# Tuning a nanobody against a DUF5659 domain

A surface that mixes leucines with charged side chains poses a chemical problem: a binder has to cover the greasy parts without leaving nearby polar groups stripped of water and short of partners. The target here, a DUF5659 domain-containing protein from Arcobacteraceae, presents such a surface across its helices, loops and a strand. The binder is a nanobody of 125 residues. All structures and effects on binding described here come from computation, not from experiment.

Target sequence: MNNKTTHLINILTQLLDGKKLSSIDIRASNSNQYFCTIKNNGIELIEVIKPNLTNRGYHLERRLNLSDDNLKKAKQYLDKLKGIV

Starting nanobody: QVQLVESGGGSVQAGGSLRLSCAASGYTSSIRITGWFRQAPGKEREGVAALNKLIGKAYYADSVKGRFTVSLDNAKNTVYLQMNSLKPEDTALYYCAARTNIYGAGLSAGNYAYWGQGTQVTVSA

The two are predicted to dock like this:
């Protein structure tokens, strides 16, 4: 399992646990790419701009859209990443 | 709509075990999290354990960690609470609850929309 797939599994699992995530929560370079990959797989994210605590910059906080269809898509993608069914 | 029915309550001596069942019926595909709550006489209802069906993650109150285990039989739409090493302070009316939303604390009763009628657990010294 490659590094990208491992990060995607970690992120999707936390999102399906009801967590809010941003690039600063992910221990990986250029972690915004993983949120982009999730969106490109048809999964809707609610994104909120938050100021950084330690500087004047900003980051995006993400969570899943709560619709039944979106949760189904997110779960299906997670299952695919973990092992083909 | 969702209906929940608890079973498996009863009386047991301290150190004993019981397994509670929560059978769900109706629109069960909408259930995301199933929780177990308890209320002893004169006390507030408290969260005991919960299971996120989507990711298979269990949550436990500190007072029951290592003693209680929540699990799911997806084919039967039934969630179990295995209660081991029971103590008199575990005596309470135990409720099964379900929610369709994944956000908010898993052991907060206010986040649950559907409730069973409860099953009594009594642990004698």
């Amino acid at each position: 399992m490659n590094n990208k797939t491992t990060h995607l599994i970690n992120i999707l699992t936390q999102l399906l646990d009801g967590k809010k995530l941003s690039s600063i929560d992910i221990r990986a370079s250029n972690s915004n790419q993983y949120f982009c990959t999730i969106k490109n797989n048809g999964i809707e994210l609610i994104e909120v701009i938050k100021p950084n605590l330690t500087n004047r910059g900003y980051h995006l906080e993400r969570r899943l859209n709560l619709s039944d269809d979106n949760l189904k898509k997110a779960k299906q993608y997670l299952d695919k990443l973990k092992g083909i069914v | 709509q969702v209906q929940l029915v608890e079973s498996g309550g009863g009386s047991v001596q301290a150190g004993g075990s019981l397994r509670l069942s929560c059978a769900a019926s109706g629109y069960t595909s909408s259930i995301r999290i199933t929780g177990w709550f308890r209320q002893a006489p004169g006390k507030e209802r408290e969260g005991v354990a919960a299971l996120n069906k989507l990711i298979g993650k269990a949550y436990y109150a500190d007072s029951v960690k290592g003693r209680f285990t929540v699990s799911l039989d997806n084919a039967k739409n039934t969630v179990y609470l295995q209660m081991n090493s029971l103590k008199p302070e575990d005596t309470a009316l135990y409720y099964c609850a379900a929610r369709t939303n994944i956000y908010g604390a898993g052991l907060s009763a206010g986040n649950y929309a559907y409730w069973g009628q409860g099953t009594q657990v009594t642990v004698s010294a």

Residues are numbered sequentially along each chain, not by an antibody scheme. Each round makes a swap in the running best and compares the result with it.

## Round 1: R32Y

Arg32, in the nanobody's CDR1, forms a salt bridge with target Asp68 and rests against target Leu71. With tyrosine in its place, the design is expected to be a stronger binder, and it becomes the running best.

Tyr32 hydrogen-bonds to Asp68 and keeps the contact with Leu71. Elsewhere in the nanobody, Ser30 gains a hydrogen bond to Asp68 and Leu54 settles against target Lys75. An aromatic ring tipped with a hydroxyl probably suits a spot where a leucine adjoins an acid, although the neighbors' new contacts may share in the gain.

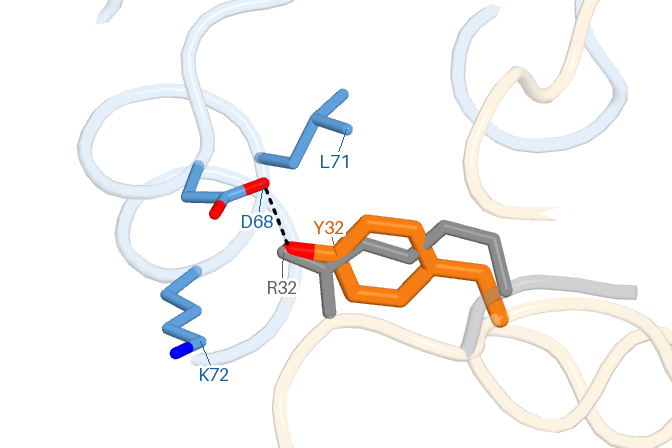
R32Y beside target Asp68, Leu71 and Lys72, with the old side chain in gray, the new one in orange and the target's residues in blue. Each close-up shows one of several predicted models, with close polar atoms joined by dashes; some don't hold up in repeat predictions, and the text doesn't count them.

## Round 2: N111D

Asn111 lies in CDR3 and has no lasting contact with the target. Changing it to aspartate is expected to leave affinity about the same, so the swap is not kept.

Asp111 finds no steady partner either. The added negative charge is probably too far from the interface to matter.

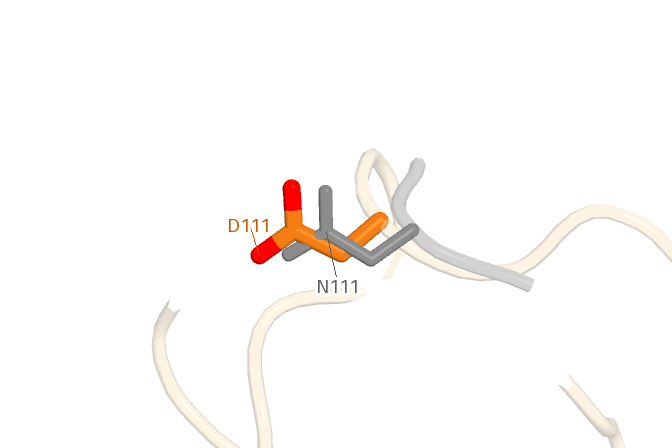
N111D, with no target residue near enough to be drawn.

## Round 3: L54Y

Leu54, in CDR2, lies against target Leu16 and Lys75, and its backbone hydrogen-bonds to Lys75. Tyrosine here is predicted to destabilize the complex severely and is set aside.

The variant yields no reliable bound structure, so its contacts are unknown. A long, rigid ring may simply be a poor fit for the space that leucine occupies.

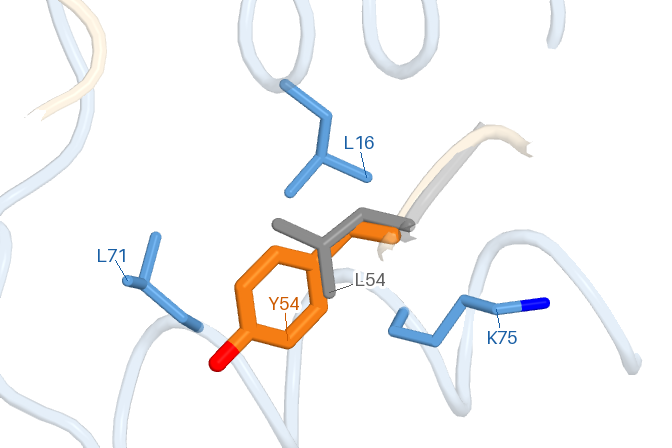
L54Y with target Leu16, Leu71 and Lys75.

## Round 4: I55N

Next along CDR2, Ile55 nestles against target Thr13, Leu16 and Asp17. The asparagine variant is expected to be a much weaker binder, and isoleucine stays.

Asn55 still touches Thr13 and Leu16, but no longer Asp17. It hydrogen-bonds to the backbone of Thr13, and its own backbone bonds to target Lys82. Meanwhile, nanobody Leu54 loses its hydrogen bond to Lys75, and nanobody Tyr103 lifts off target Gly18. The new polar contacts apparently cannot repay the loss of nonpolar bulk and the disturbance elsewhere.

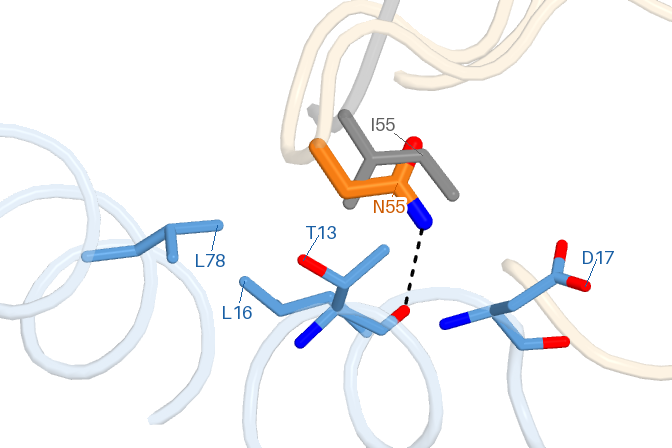
I55N with target Thr13, Leu16, Asp17 and Leu78.

## Round 5: L54T

Threonine replaces Leu54, the CDR2 residue that contacts target Leu16 and Lys75. This swap is expected to reduce affinity sharply and is dropped.

No dependable binding mode emerges. Threonine is shorter, more polar and branched at the beta carbon, next to the backbone, so it plausibly covers the target's nonpolar surface less well.

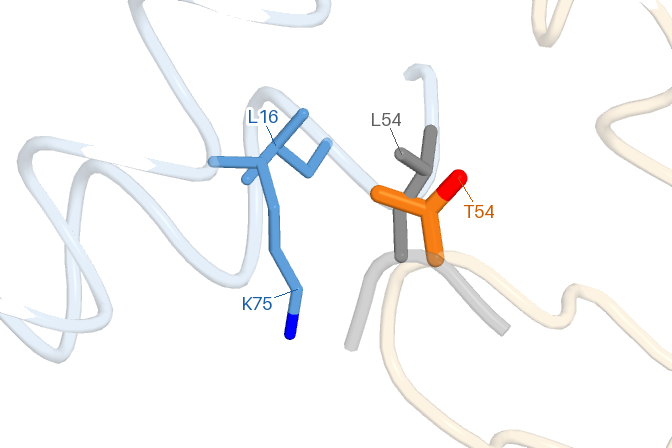
L54T with target Leu16 and Lys75.

## Round 6: Y59P

Tyr59, in CDR2, hydrogen-bonds to target Asp17. A proline at this position is predicted to destabilize the complex greatly, leaving the running best unchanged.

Pro59 makes no steady contact with the target. Nanobody Lys57 now leans on Asp17, but nanobody Tyr103 loses its hydrogen bond to the backbone of target Leu64. Proline removes the hydroxyl and also constrains the main chain while taking away its NH group. Either effect could be responsible.

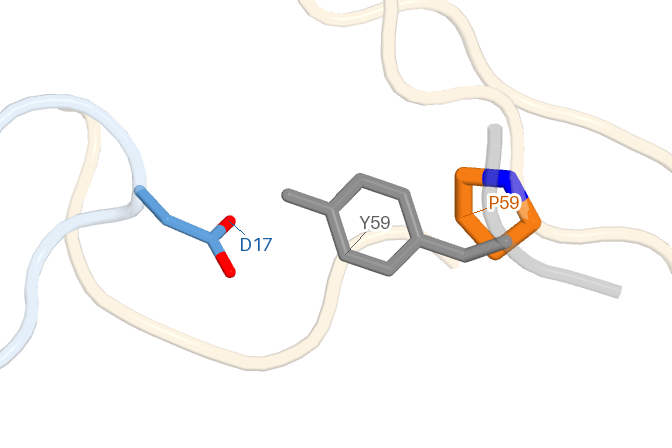
Y59P with target Asp17.

## Round 7: N52K

Asn52, also in CDR2, hydrogen-bonds to the backbone of target Leu16. Swapping it for lysine is expected to give a far weaker binder, so it is not carried forward.

Lys52 bonds to the backbone of target Asp17 instead and forms a salt bridge with its side chain. Nanobody Lys57 loses its own bridge to Asp17, along with its closeness to the like-charged target Lys19, while nanobody Tyr103 gains a hydrogen bond to target Arg63. The new lysine seems to displace an existing salt bridge, and it gives up the link to Leu16 in doing so.

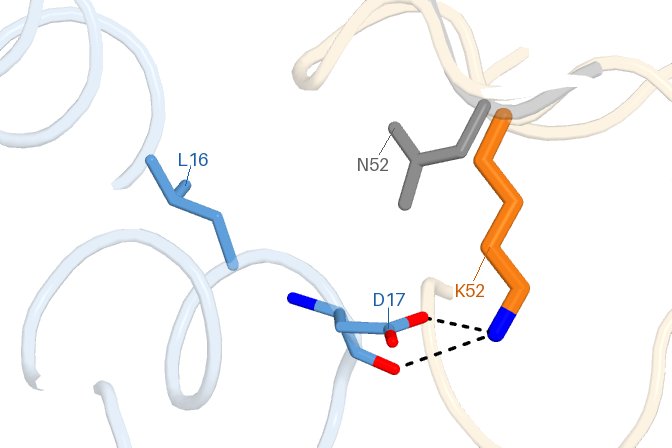
N52K with target Leu16 and Asp17.

## Round 8: L54I

Nanobody Leu54, which touches target Leu16 and Lys75, is exchanged for its isomer isoleucine. The expected effect is reduced affinity, and leucine is retained.

Ile54 lies against the same target residues, but the backbone hydrogen bond to Lys75 disappears, as does the bond from nanobody Ser30 to target Asp68. Since size and greasiness are essentially unchanged, shape is the likely cause: a branch next to the backbone may shift how the loop sits.

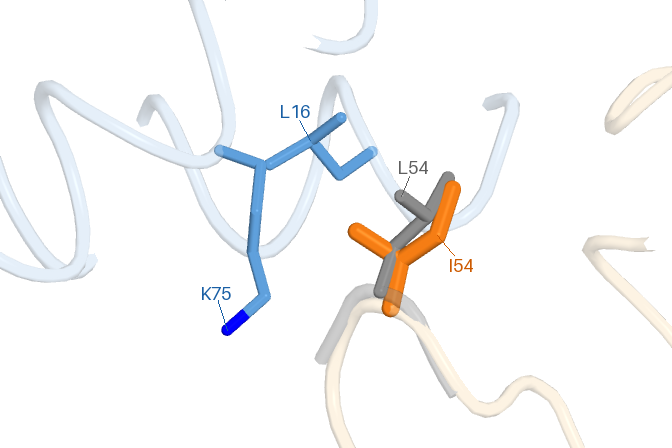
L54I with target Leu16 and Lys75.

## Round 9: L54V

Valine now takes the place of nanobody Leu54 against target Leu16 and Lys75. A large destabilization of the complex is predicted, and the swap is discarded.

The bound arrangement is too uncertain to read contacts from. Valine combines isoleucine's branching with one carbon fewer, which may explain why it fares worse still.

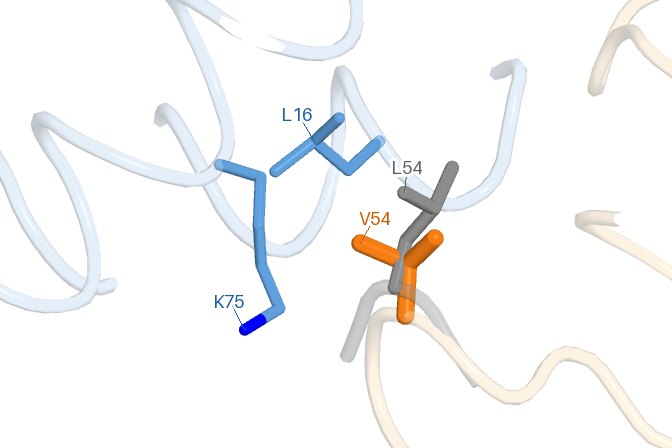
L54V with target Leu16 and Lys75.

## Round 10: S29N

Ser29, in CDR1, only grazes target Lys72. With asparagine there, the design is expected to bind about as well as the running best, which stays in place.

Asn29 brushes Lys72 just as lightly, probably because this position sits at the rim of the interface. A hydrogen bond appears between nanobody Tyr103 and target Arg63, with no evident net benefit.

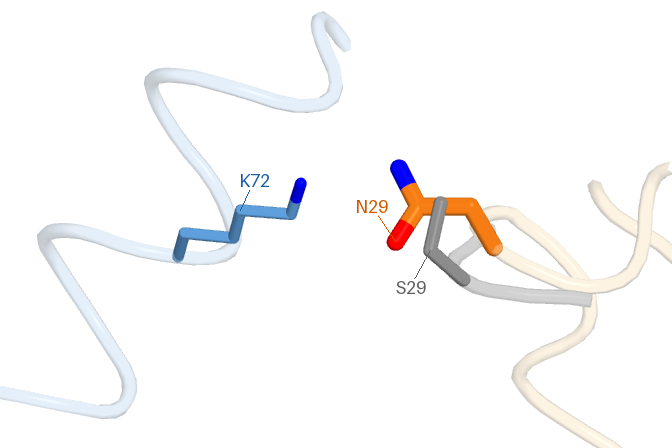
S29N with target Lys72.

## Round 11: N52V

Nanobody Asn52, the hydrogen-bond partner of the target's Leu16 backbone, becomes valine. Affinity is expected to fall steeply, so asparagine remains.

The model cannot place this variant on the target with confidence. Valine is close to asparagine in size but has no side-chain donor, suggesting that filling the space is not enough.

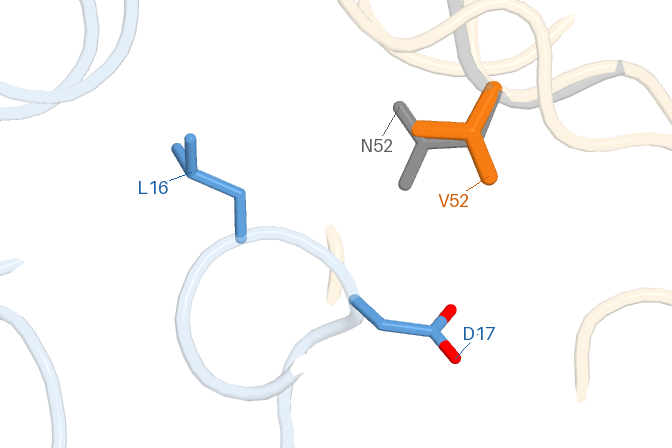
N52V laid onto the earlier design's pose, with target Leu16 and Asp17.

## Round 12: N52G

Glycine removes the side chain of nanobody Asn52, which reaches the backbone of target Leu16. The result is expected to be a much weaker binder and is not adopted.

No trustworthy complex is obtained, and glycine's flexibility may contribute. The simplest reading of lysine, valine and glycine together is that this position needs a short polar group aimed at the Leu16 backbone.

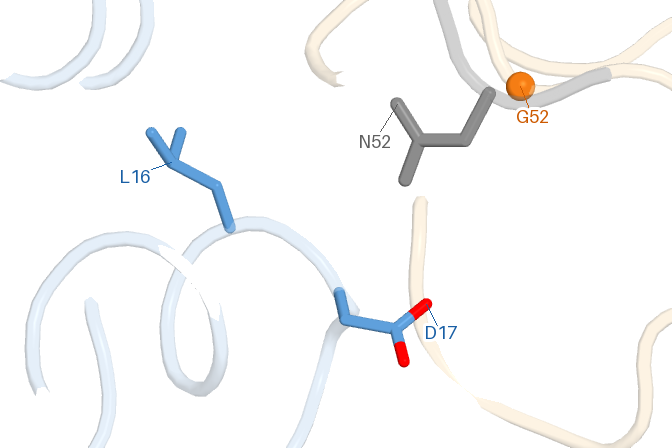
N52G with target Leu16 and Asp17.

## Round 13: I55V

Nanobody Ile55 spans target Thr13, Leu16 and Asp17, and valine shortens it by one carbon. The swap is predicted to destabilize the complex and is left behind.

Val55 keeps Thr13 and Leu16 but falls short of Asp17, as asparagine does. Its milder predicted penalty suggests that nonpolar character and reach both count here.

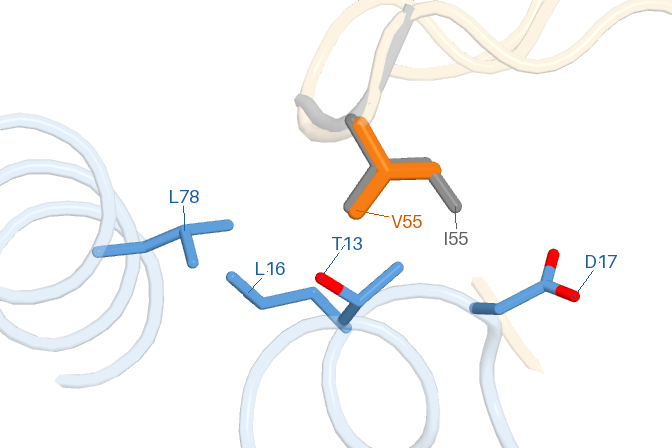
I55V with target Thr13, Leu16, Asp17 and Leu78.

## Round 14: L54S

Serine stands in for nanobody Leu54, the neighbor of target Leu16 and Lys75. It is expected to reduce affinity greatly, and the running best holds.

There is no credible bound structure to inspect. Serine lacks a beta branch, so branching alone cannot explain the results at this position. Leucine's nonpolar bulk probably matters too.

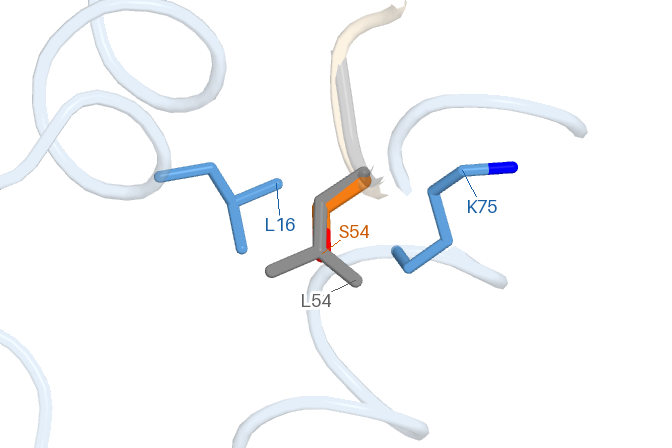
L54S with target Leu16 and Lys75.

## Round 15: G106K

Gly106, in CDR3, has no consistent contact with the target. Introducing lysine is expected to enhance affinity, making R32Y+G106K the running best.

Lys106 forms a salt bridge with target Asp17 and hydrogen-bonds to its backbone. Nanobody Lys52 makes the same contacts in round 7, but at the expense of existing ones. From position 106, lysine adds them while Asn52 and Lys57 keep their partners, which likely explains the difference.

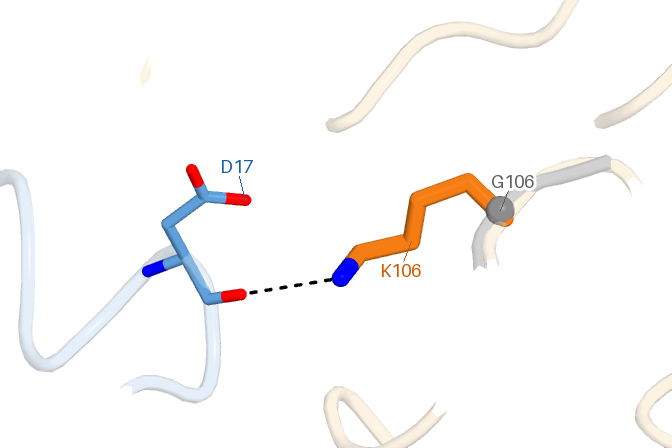
G106K with target Asp17.

## Round 16: Y103E

Tyr103, in CDR3, lies across target Gly18, Arg63 and Leu66 and hydrogen-bonds to the backbone of target Leu64. Glutamate here is predicted to stabilize the complex, and the swap joins the running best.

Glu103 preserves the contacts with Gly18 and Leu66 and forms a salt bridge with Arg63, though the bond to Leu64 is lost. Its methylene groups probably supply enough packing while its carboxylate complements the arginine's charge.

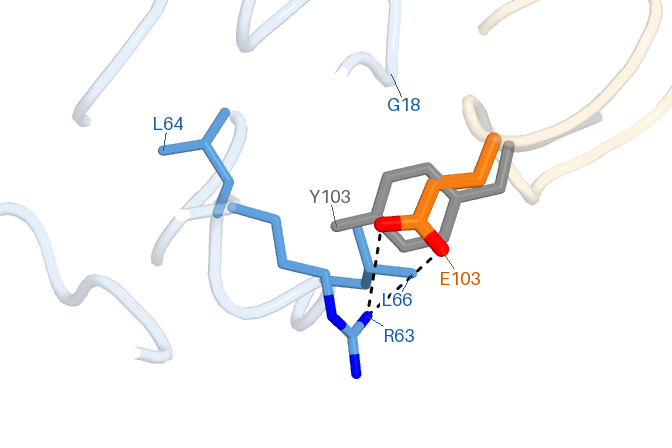
Y103E with target Gly18, Arg63, Leu64 and Leu66.

## Round 17: L54V

Valine is tried at position 54 in the R32Y+G106K+Y103E background, where Leu54 rests on target Lys75 and bonds to it through the backbone. The variant is expected to be a weaker binder, so leucine is kept.

Val54 touches target Leu16 and Lys75 but lacks the backbone hydrogen bond, echoing isoleucine. The predicted penalty is smaller than in round 9, perhaps because the CDR3 salt bridges now help hold the nanobody in place.

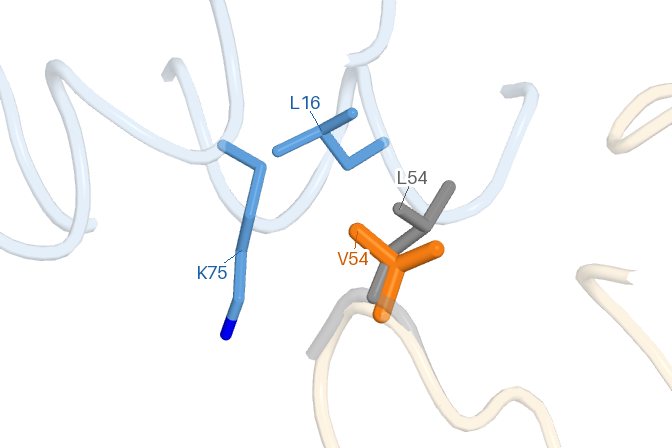
L54V in the round 16 design, with target Leu16 and Lys75.

## The resulting design

The overall best is R32Y+G106K+Y103E. It is expected to be a much stronger binder than the starting nanobody, and its interface is modelled with confidence.

Final nanobody: QVQLVESGGGSVQAGGSLRLSCAASGYTSSIYITGWFRQAPGKEREGVAALNKLIGKAYYADSVKGRFTVSLDNAKNTVYLQMNSLKPEDTALYYCAARTNIEGAKLSAGNYAYWGQGTQVTVSA

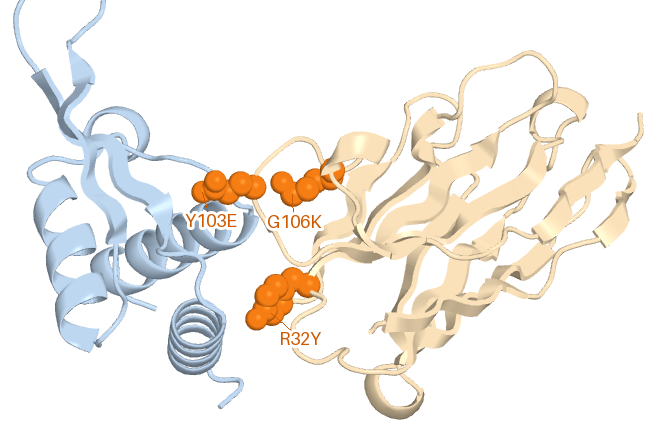
The whole final complex, with the target in pale blue, the nanobody in pale orange and the side chains that differ from the start as orange spheres.

## What this target wants from a binder

The predictions favor a closely fitted CDR2. Position 52 prefers asparagine, bonded to the backbone of target Leu16. Position 54 prefers leucine, with its backbone bonded to target Lys75, and position 55 needs isoleucine's nonpolar reach across target Thr13, Leu16 and Asp17.

Around that core, the favored side chains complement the target's charges. Nanobody Tyr59, Lys57 and Lys106 converge on target Asp17. Nanobody Glu103 pairs with target Arg63, while Tyr32 covers target Leu71 and joins Ser30 in bonding to target Asp68. Nanobody Ile102 lies against target Leu16, Gly18, Leu66 and Leu71, but neither it nor Lys57 is varied, so their importance is inferred from contacts alone.

The predictions argue against smaller, polar, aromatic or beta-branched replacements at nanobody position 54, shorter side chains at 55, proline at 59, and giving up the amide at 52. The swaps tried at 29 and 111 make little difference. A new charge is favored where it reaches an opposite charge on the target without displacing a partner already there.